# Redesigning an Antibody Fv Against NlpE, Swap by Swap

The target is copper resistance protein NlpE from Pedobacter: MKKNFLLLFTVILCLFSCKKDSPDDPLSGVVFNKEGVLRVECNQCVINYTISDQKANAAINSGSKDLSFTYLDGAQLKTQLLSKEDQTIRMMVIDASGKIISNELKDLNQGQIEENTFNIKGN

The starting design is an antibody Fv, with its heavy (HC) and light (LC) variable domains each numbered sequentially from the first residue: VH: EVQLVQSGAEVKKPGESLKISCQSSGYSFTKGYTGWVRQMPGKGLEWMGIINAETSIARYSPSFQGQVTISADKSISTAYLQWSSLKASDTAMYYCVRNGDKPTYTGLEYWGQGTLVTVSS VL: AIQLTQSPSSLSASVGDRVTITCRASQGIRGANAWYQQKPGKAPKLLIYDGNKLQSGVPSRFSGSGSGTDFTLTISSLQPEDFATYYCQQTYQFPWTFGGGTKVEIK

Predicted complex (target, then binder):
């Protein structure tokens, strides 16, 4: 009974604290991936982003979208937003601790591309 | 120093038009956004909308869309809030707001002194 | 729009008290929270932005905490000039709505 308690305690710590890239070796090469959010508000736009090895895109056709990304401390999030009309867009970048890295409004013309680079520092 | 100076108090009757102003100094007026906030007597704060003076693009809270007009004159660094036909329910304090010349909205750092608008018959 | 519910709506406190005001959002706003102080006849003054960052010139007895849906403004040792109404705000989704306010009165 007491051995099971210790084993459960160990598993709980691993599940809470660990995100692994190699599930068959629990201690070797453990890499803690953090999860951030890229929030985009626009009427009509397309957002592309890269961070580390991750690339993604999304179309936004009215309102907003929250886009999750994973990263290691010191990563750069690079974004490219294509505006499909004259509009005010908003981009917000939030790190894994809930810290707001950026929260900016920009007026873009139809066809305009806005490029940004955000440095995501660790705590 | 960044300053937002609003036009004086107004006493109006229902159906009259009104345009109140917010003149800014101490930063580039065409960089960043000017917003308007309403406070009805004894009530809290309500976001009305924002404008970029460089592009003249205004964005309204849904409950104020079509109720007011937000405009700007960049030659005199002034933003405006305008009603074509006032109602008694428009009685409130109106504040202009900015975050300097930055396109960042993390909080409203700069507030005008407010313009009290009283609409009564 | 995201609704913010402040608690309490009013409170009475003495100079030197620790005061805690809460703000609950109707949906997650992550860390996009601000707090304002308003005295009678005056414009609101920004105290806290981004959930926990102290605005320049604001005394260090003010602090903000929380994330997601639950946010807190704390005044560690209430001073005579702190009797005012306090508003929370979310800056996550336009329109950037405010809470209903919390009036802090002298006991």

The structures here are computed, and every reported effect rests on how a structure prediction model scores the interface; nothing was measured at the bench.

1. The HC p.Tyr33His + p.Asn52Tyr variant: drop, as it is predicted to bind the target far worse than the starting design, our first baseline. HC Tyr33 packs against the target's Thr88, Leu105 and Asp107, and its side chain hydrogen-bonds to the backbone of Lys106 and Asp107 and to the Asp107 side chain. HC Asn52 also hydrogen-bonds to Asp107. The model finds no reliable placement for the variant, so its new contacts are unknown. Histidine is smaller than tyrosine and probably covers less of this patch, but the two swaps came together and neither can be blamed alone.

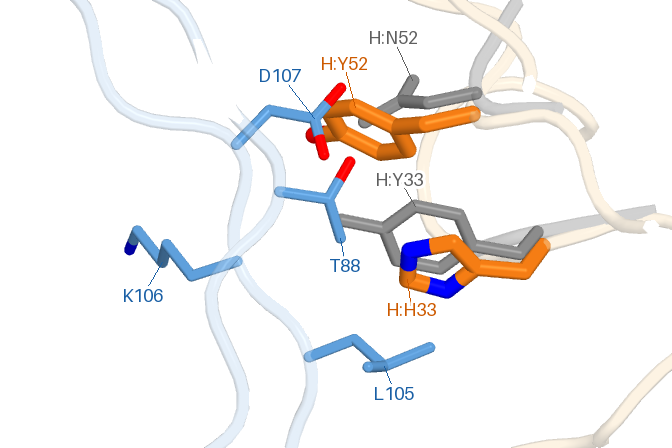
Close-up of HC p.Tyr33His + p.Asn52Tyr laid onto the earlier design's pose, with old side chains gray, new ones orange and the target's Thr88, Leu105, Lys106 and Asp107 blue. In every panel, a dashed line is a polar contact in that particular model; the discussion ignores those that don't recur across predictions.

2. With LC p.Ala32Tyr, binding is predicted to come out far weaker than for the baseline, which stays as it was. LC Ala32 is a small residue that only grazes the target's Met92 and Ile100. No dependable pose emerges for the tyrosine, so there are no new contacts to read. The likely problem is size: a bulky ring has to fit where a single methyl group sat.

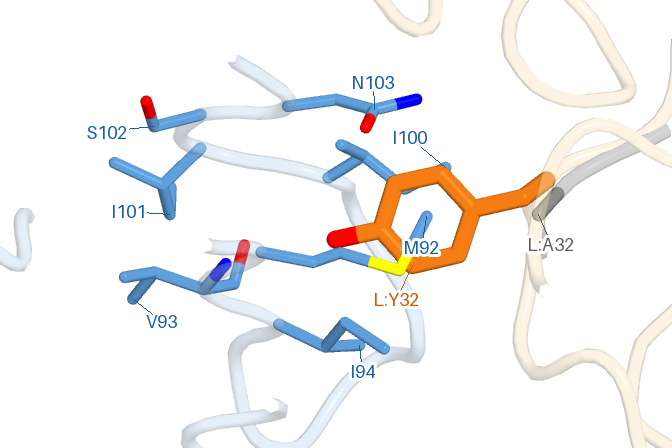
Close-up of LC p.Ala32Tyr laid onto the earlier design's pose, near the target's Met92, Ile94, Ile100 and Asn103.

3. The interaction between the target and the HC p.Tyr105Asp variant is predicted to suffer badly, and the baseline is kept. In the baseline, HC Tyr105 meets the target's Asn103 through its own backbone, bonding to both the backbone and the side chain of that residue. The tyrosine side chain has no listed contact. The model can't place the aspartate variant with confidence. One plausible reason is the new negative charge, which is costly to bring into an interface without a partner.

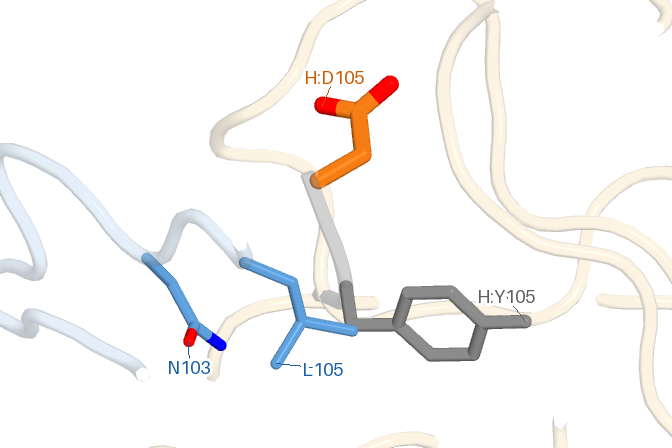
Close-up of HC p.Tyr105Asp laid onto the earlier design's pose, near the target's Asn103 and Leu105.

4. The HC p.Thr106Pro variant: drop, since it is predicted to bind the target worse, though not drastically so. HC Thr106 makes only slight contact with the target's Asn103. The proline version has no trustworthy pose, so what replaces that contact is unclear. Proline is rigid and lacks a backbone NH, which may disturb the loop.

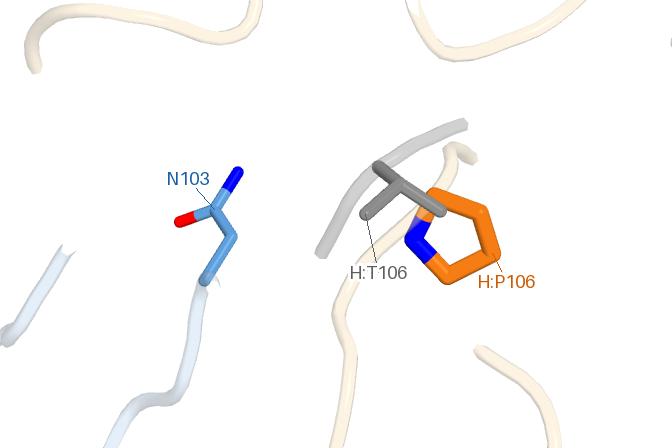
Close-up of HC p.Thr106Pro, near the target's Asn103.

5. With HC p.Arg59Glu, binding is predicted to come out far weaker than for the baseline, which carries on unchanged. HC Arg59 forms a salt bridge with the target's Glu41, a positive charge meeting a negative one. The swap reverses the binder's charge, and the model no longer settles on a pose. Two acids facing each other would be expected to repel, which probably accounts for much of the loss.

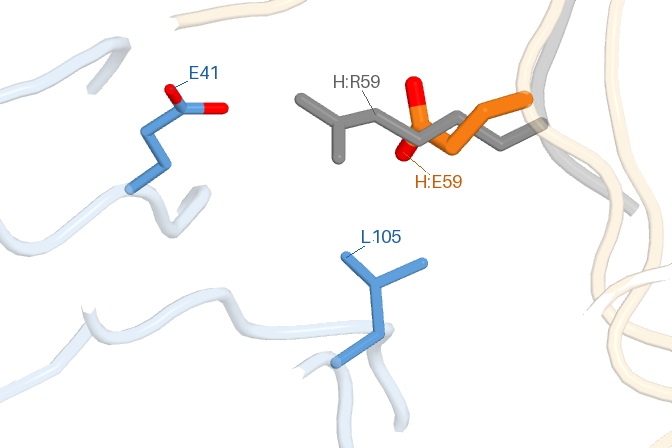
Close-up of HC p.Arg59Glu laid onto the earlier design's pose, near the target's Glu41 and Leu105.

6. The interaction between the target and the HC p.Tyr33Leu variant is predicted to suffer badly, so the baseline keeps its tyrosine. That HC Tyr33 both packs on the target's Thr88, Leu105 and Asp107 and hydrogen-bonds around Lys106 and Asp107. The leucine variant gets no firm pose. Leucine is greasy enough to pack, but its side chain can't hydrogen-bond, and that is a likely part of the cost.

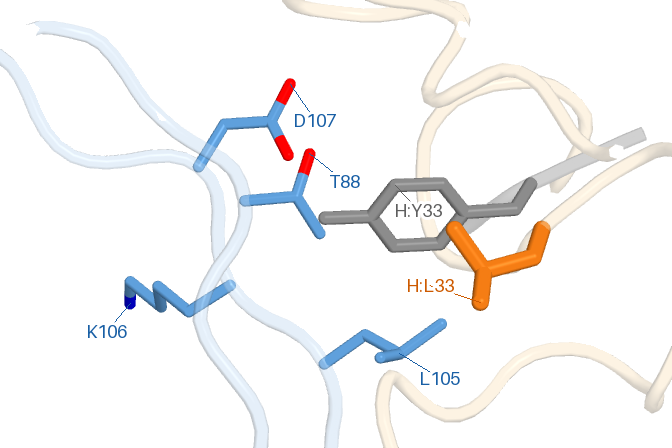
Close-up of HC p.Tyr33Leu laid onto the earlier design's pose, near the target's Thr88, Leu105, Lys106 and Asp107.

7. The HC p.Tyr105Ile variant: keeper, predicted to bind the target far better, and it becomes the new baseline. The backbone hydrogen bonds that HC Tyr105 made to the target's Asn103 are no longer listed. Instead, the HC Ile105 side chain packs on the target's Leu105. Elsewhere, HC Asn52 loses its hydrogen bond to Asp107. The gain probably reflects a nonpolar side chain meeting a nonpolar neighbor.

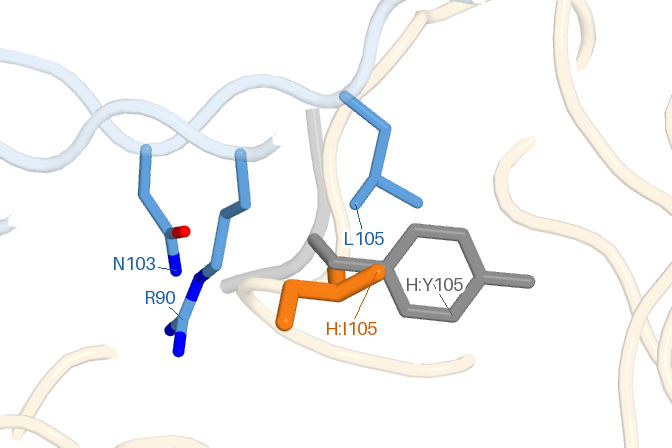
Close-up of HC p.Tyr105Ile, near the target's Arg90, Asn103 and Leu105.

8. With LC p.Tyr92Phe, binding is predicted to come out weaker than for the new baseline, which still stands. The two side chains differ by one hydroxyl group. LC Tyr92 hydrogen-bonds to the target's Asp66 and packs on Arg39, Met92 and Ile94, while its backbone bonds to Arg39 and Arg90. Phenylalanine keeps the backbone bonds and the packing on Arg39 and Met92, but loses Asp66 and Ile94. The missing hydroxyl is a likely reason for the drop.

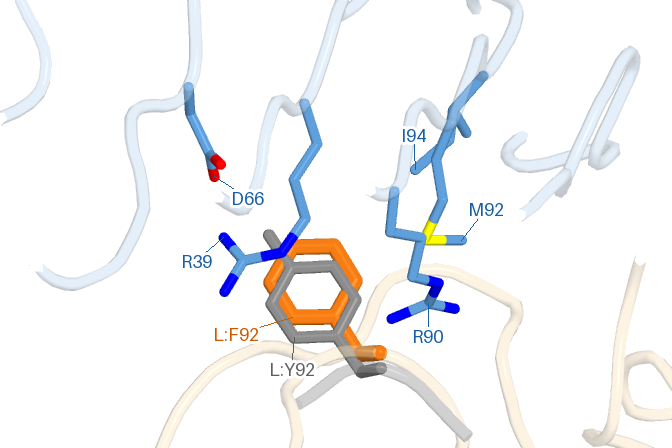
Close-up of LC p.Tyr92Phe, near the target's Arg39, Asp66, Arg90, Met92 and Ile94.

9. The interaction between the target and the LC p.Tyr92His variant is predicted to suffer badly, and the baseline is unchanged. This is the same LC Tyr92, with its packing on the target's Arg39, Met92 and Ile94 and its bond to Asp66. With histidine the model offers no pose worth trusting. The smaller, more polar ring probably fills the space between these residues less well.

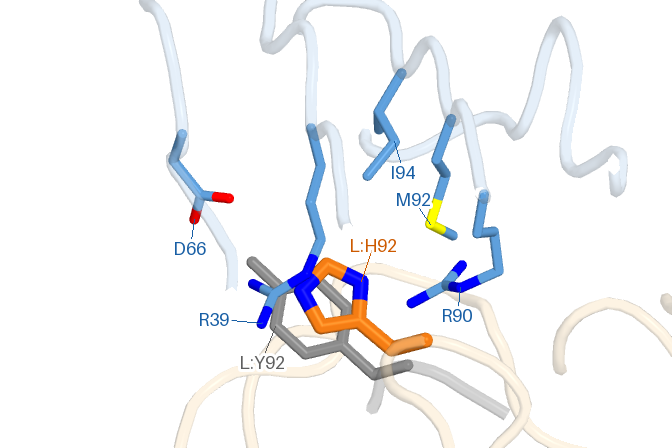
Close-up of LC p.Tyr92His, near the target's Arg39, Asp66, Arg90, Met92 and Ile94.

10. The LC p.Tyr92Arg variant: drop, with binding to the target predicted to be far worse. The baseline's LC Tyr92 sits beside two positively charged target residues, Arg39 and Arg90, as well as the acidic Asp66. No secure pose appears for the arginine. A third positive charge among those arginines would be expected to meet repulsion, even with Asp66 close by.

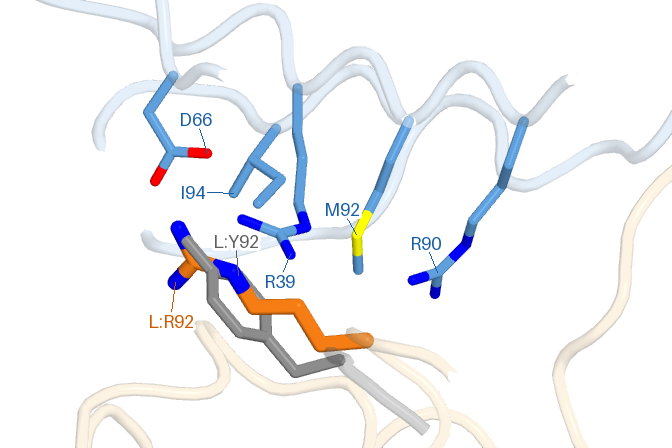
Close-up of LC p.Tyr92Arg laid onto the earlier design's pose, near the target's Arg39, Asp66, Arg90, Met92 and Ile94.

11. With LC p.Thr91Gly, binding is predicted to come out far weaker than for the baseline, which is retained. Oddly, the residue's own contact survives: the backbone at LC 91 still hydrogen-bonds to the target's Arg90. The changes are on the other chain. HC Tyr33 loses its packing on Thr88 and its bond to the Lys106 backbone, and HC Ile57 loses Asp86, while HC Thr104 gains a bond to Asn103. Glycine's extra flexibility may contribute, but the contacts don't show how.

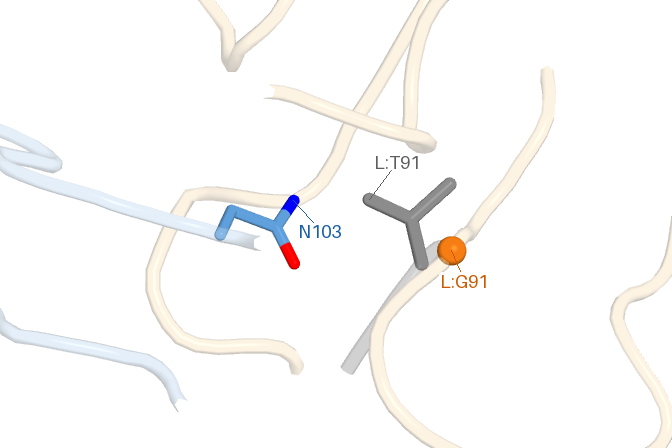
Close-up of LC p.Thr91Gly, with the target's Asn103 drawn.

12. The interaction between the target and the LC p.Asp50Pro variant is predicted to suffer badly, so the baseline holds. LC 50 packs on the target's Ile100 before and after, yet the whole binder shifts. HC Tyr33 loses its packing on Thr88 and its bonds to the backbone of Lys106 and Asp107, gaining one to the Leu105 backbone. HC Thr104 now packs on Ser102. HC Arg59 ends up close to the target's Arg90, and that pairing of like charges is one probable cost.

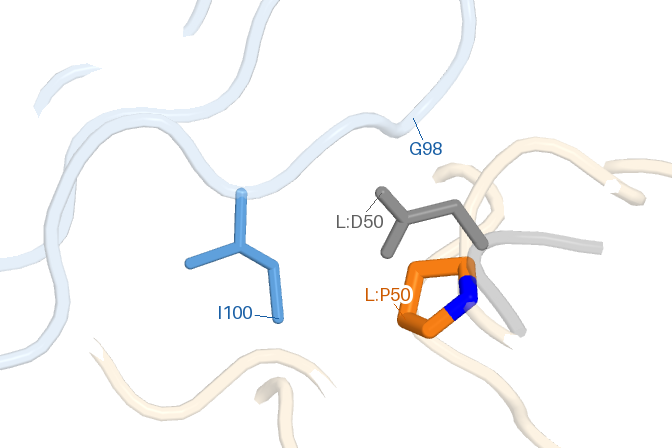
Close-up of LC p.Asp50Pro, with the old binder laid onto the new pose, near the target's Gly98 and Ile100.

13. The HC p.Thr104Asn + LC p.Gln93Ser variant: keeper, predicted to bind the target better, and it takes over as the baseline. HC Thr104 has only a light touch on the target's Asn103; asparagine packs there, and its side chain hydrogen-bonds to the Asn103 backbone. LC Gln93 brushes past Arg39, Glu41 and Arg90, whereas serine hydrogen-bonds to Arg39. Better-placed polar groups probably help, but the swaps were never tested apart, so the credit can't be divided.

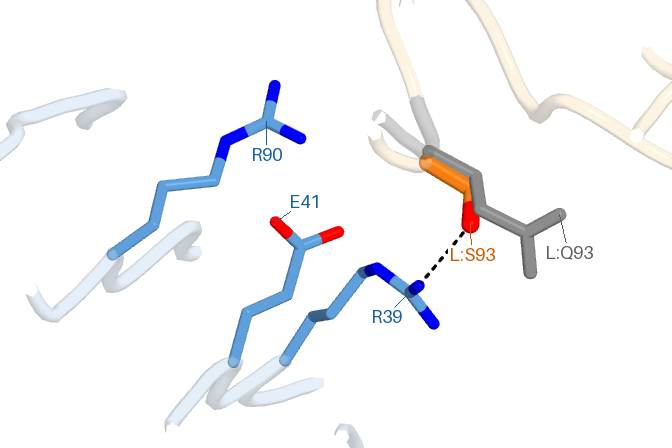
Close-up of LC p.Gln93Ser, near the target's Arg39, Glu41 and Arg90.

14. With HC p.Asp101Asn, binding is predicted to come out far weaker than for the baseline, which is carried on. HC 101 has no steady contact with the target either before or after the swap. It removes a negative charge at almost constant size, but the contacts give no explanation for so large a loss.

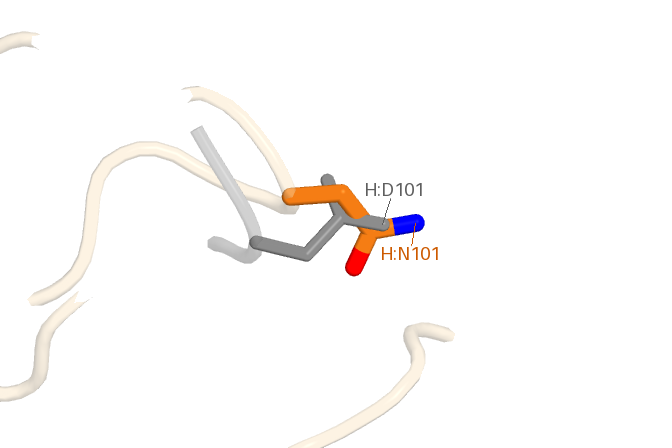
Close-up of HC p.Asp101Asn, where no target residue is close enough to be drawn.

15. The interaction between the target and the HC p.Tyr33Arg variant is predicted to suffer badly, and the baseline remains. Arginine does find partners: a salt bridge with the target's Asp107, plus packing on Leu105 and a bond to its backbone. HC Asn52 also regains its bond to Asp107. In exchange, the packing on Thr88 goes, HC Ile57 leaves Asp86, and HC Pro103 loses its packing on Glu104 and its backbone bond with Leu105. The new charge pair apparently doesn't make up for the lost aromatic ring.

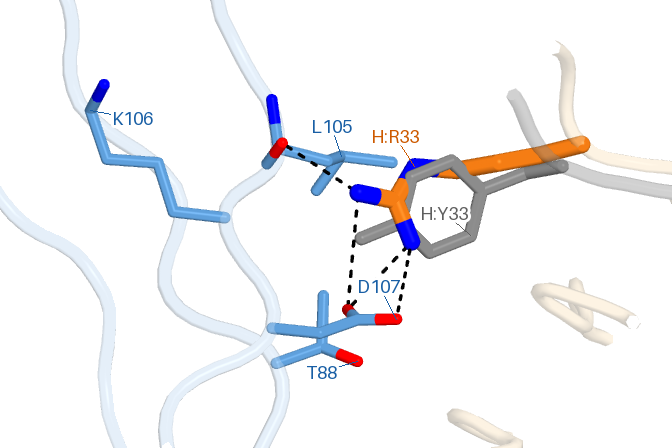
Close-up of HC p.Tyr33Arg, near the target's Thr88, Leu105, Lys106 and Asp107.

16. The HC p.Tyr33Arg + LC p.Arg30Tyr variant: drop, as it is predicted to bind the target far worse than the baseline. HC Arg33 makes the same contacts as when tested alone. LC Tyr30 keeps the packing of LC Arg30 on the target's Val37 and Ile94 and adds Gly98. HC Pro103 again loses its backbone bond with Leu105, and HC Thr106 loses its bond to Asn103. Since HC p.Tyr33Arg fares badly by itself, it probably drives much of this result; the effect of LC p.Arg30Tyr alone is unknown.

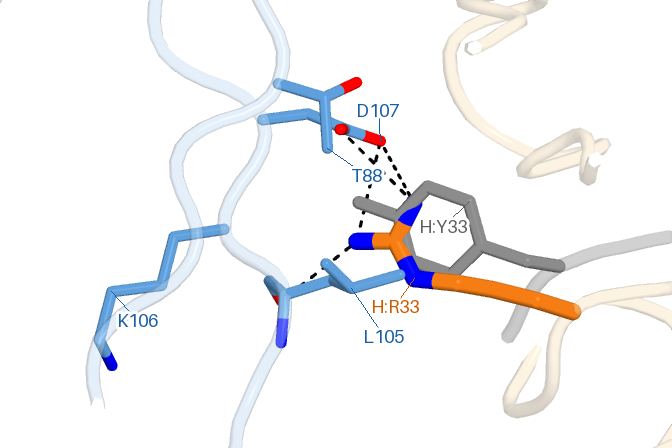
Close-up of HC p.Tyr33Arg from the double variant, near the target's Thr88, Leu105, Lys106 and Asp107.

The best design overall is therefore the start plus HC p.Tyr105Ile, HC p.Thr104Asn and LC p.Gln93Ser, and it is predicted to bind far better than the start.

Final design: VH: EVQLVQSGAEVKKPGESLKISCQSSGYSFTKGYTGWVRQMPGKGLEWMGIINAETSIARYSPSFQGQVTISADKSISTAYLQWSSLKASDTAMYYCVRNGDKPNITGLEYWGQGTLVTVSS VL: AIQLTQSPSSLSASVGDRVTITCRASQGIRGANAWYQQKPGKAPKLLIYDGNKLQSGVPSRFSGSGSGTDFTLTISSLQPEDFATYYCQQTYSFPWTFGGGTKVEIK

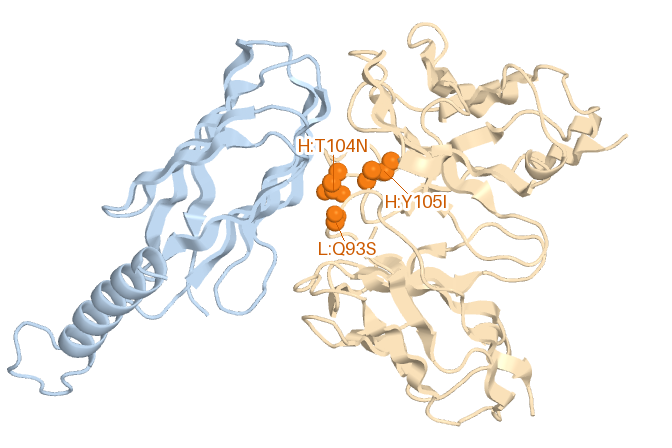
The whole final complex, with the target pale blue, the binder pale orange and the side chains that differ from the start shown as orange spheres.

## What this target wants from a binder

The predictions favor a tyrosine at HC 33, facing the target's Thr88, Leu105 and Asp107. Leucine and arginine both fall far short there, as does histidine in a paired test, so neither grease nor charge alone seems to be enough. LC 92 also favors tyrosine: phenylalanine loses some predicted binding, histidine and arginine much more. Near the target's Arg39 and Arg90, avoid adding positive charge.

HC 59 should stay positive to pair with the target's Glu41; an acid there is strongly disfavored. HC 105 favors a nonpolar side chain such as isoleucine against the target's Leu105, and aspartate does badly. Small polar residues at HC 104 and LC 93, reaching Asn103 and Arg39, look helpful as a pair, though their separate value is unknown.

Some positions are best left alone. The predictions disfavor tyrosine at LC 32, proline at LC 50 and HC 106, and glycine at LC 91. HC Asp101 is worth keeping too, even though it touches nothing on the target and its importance remains unexplained.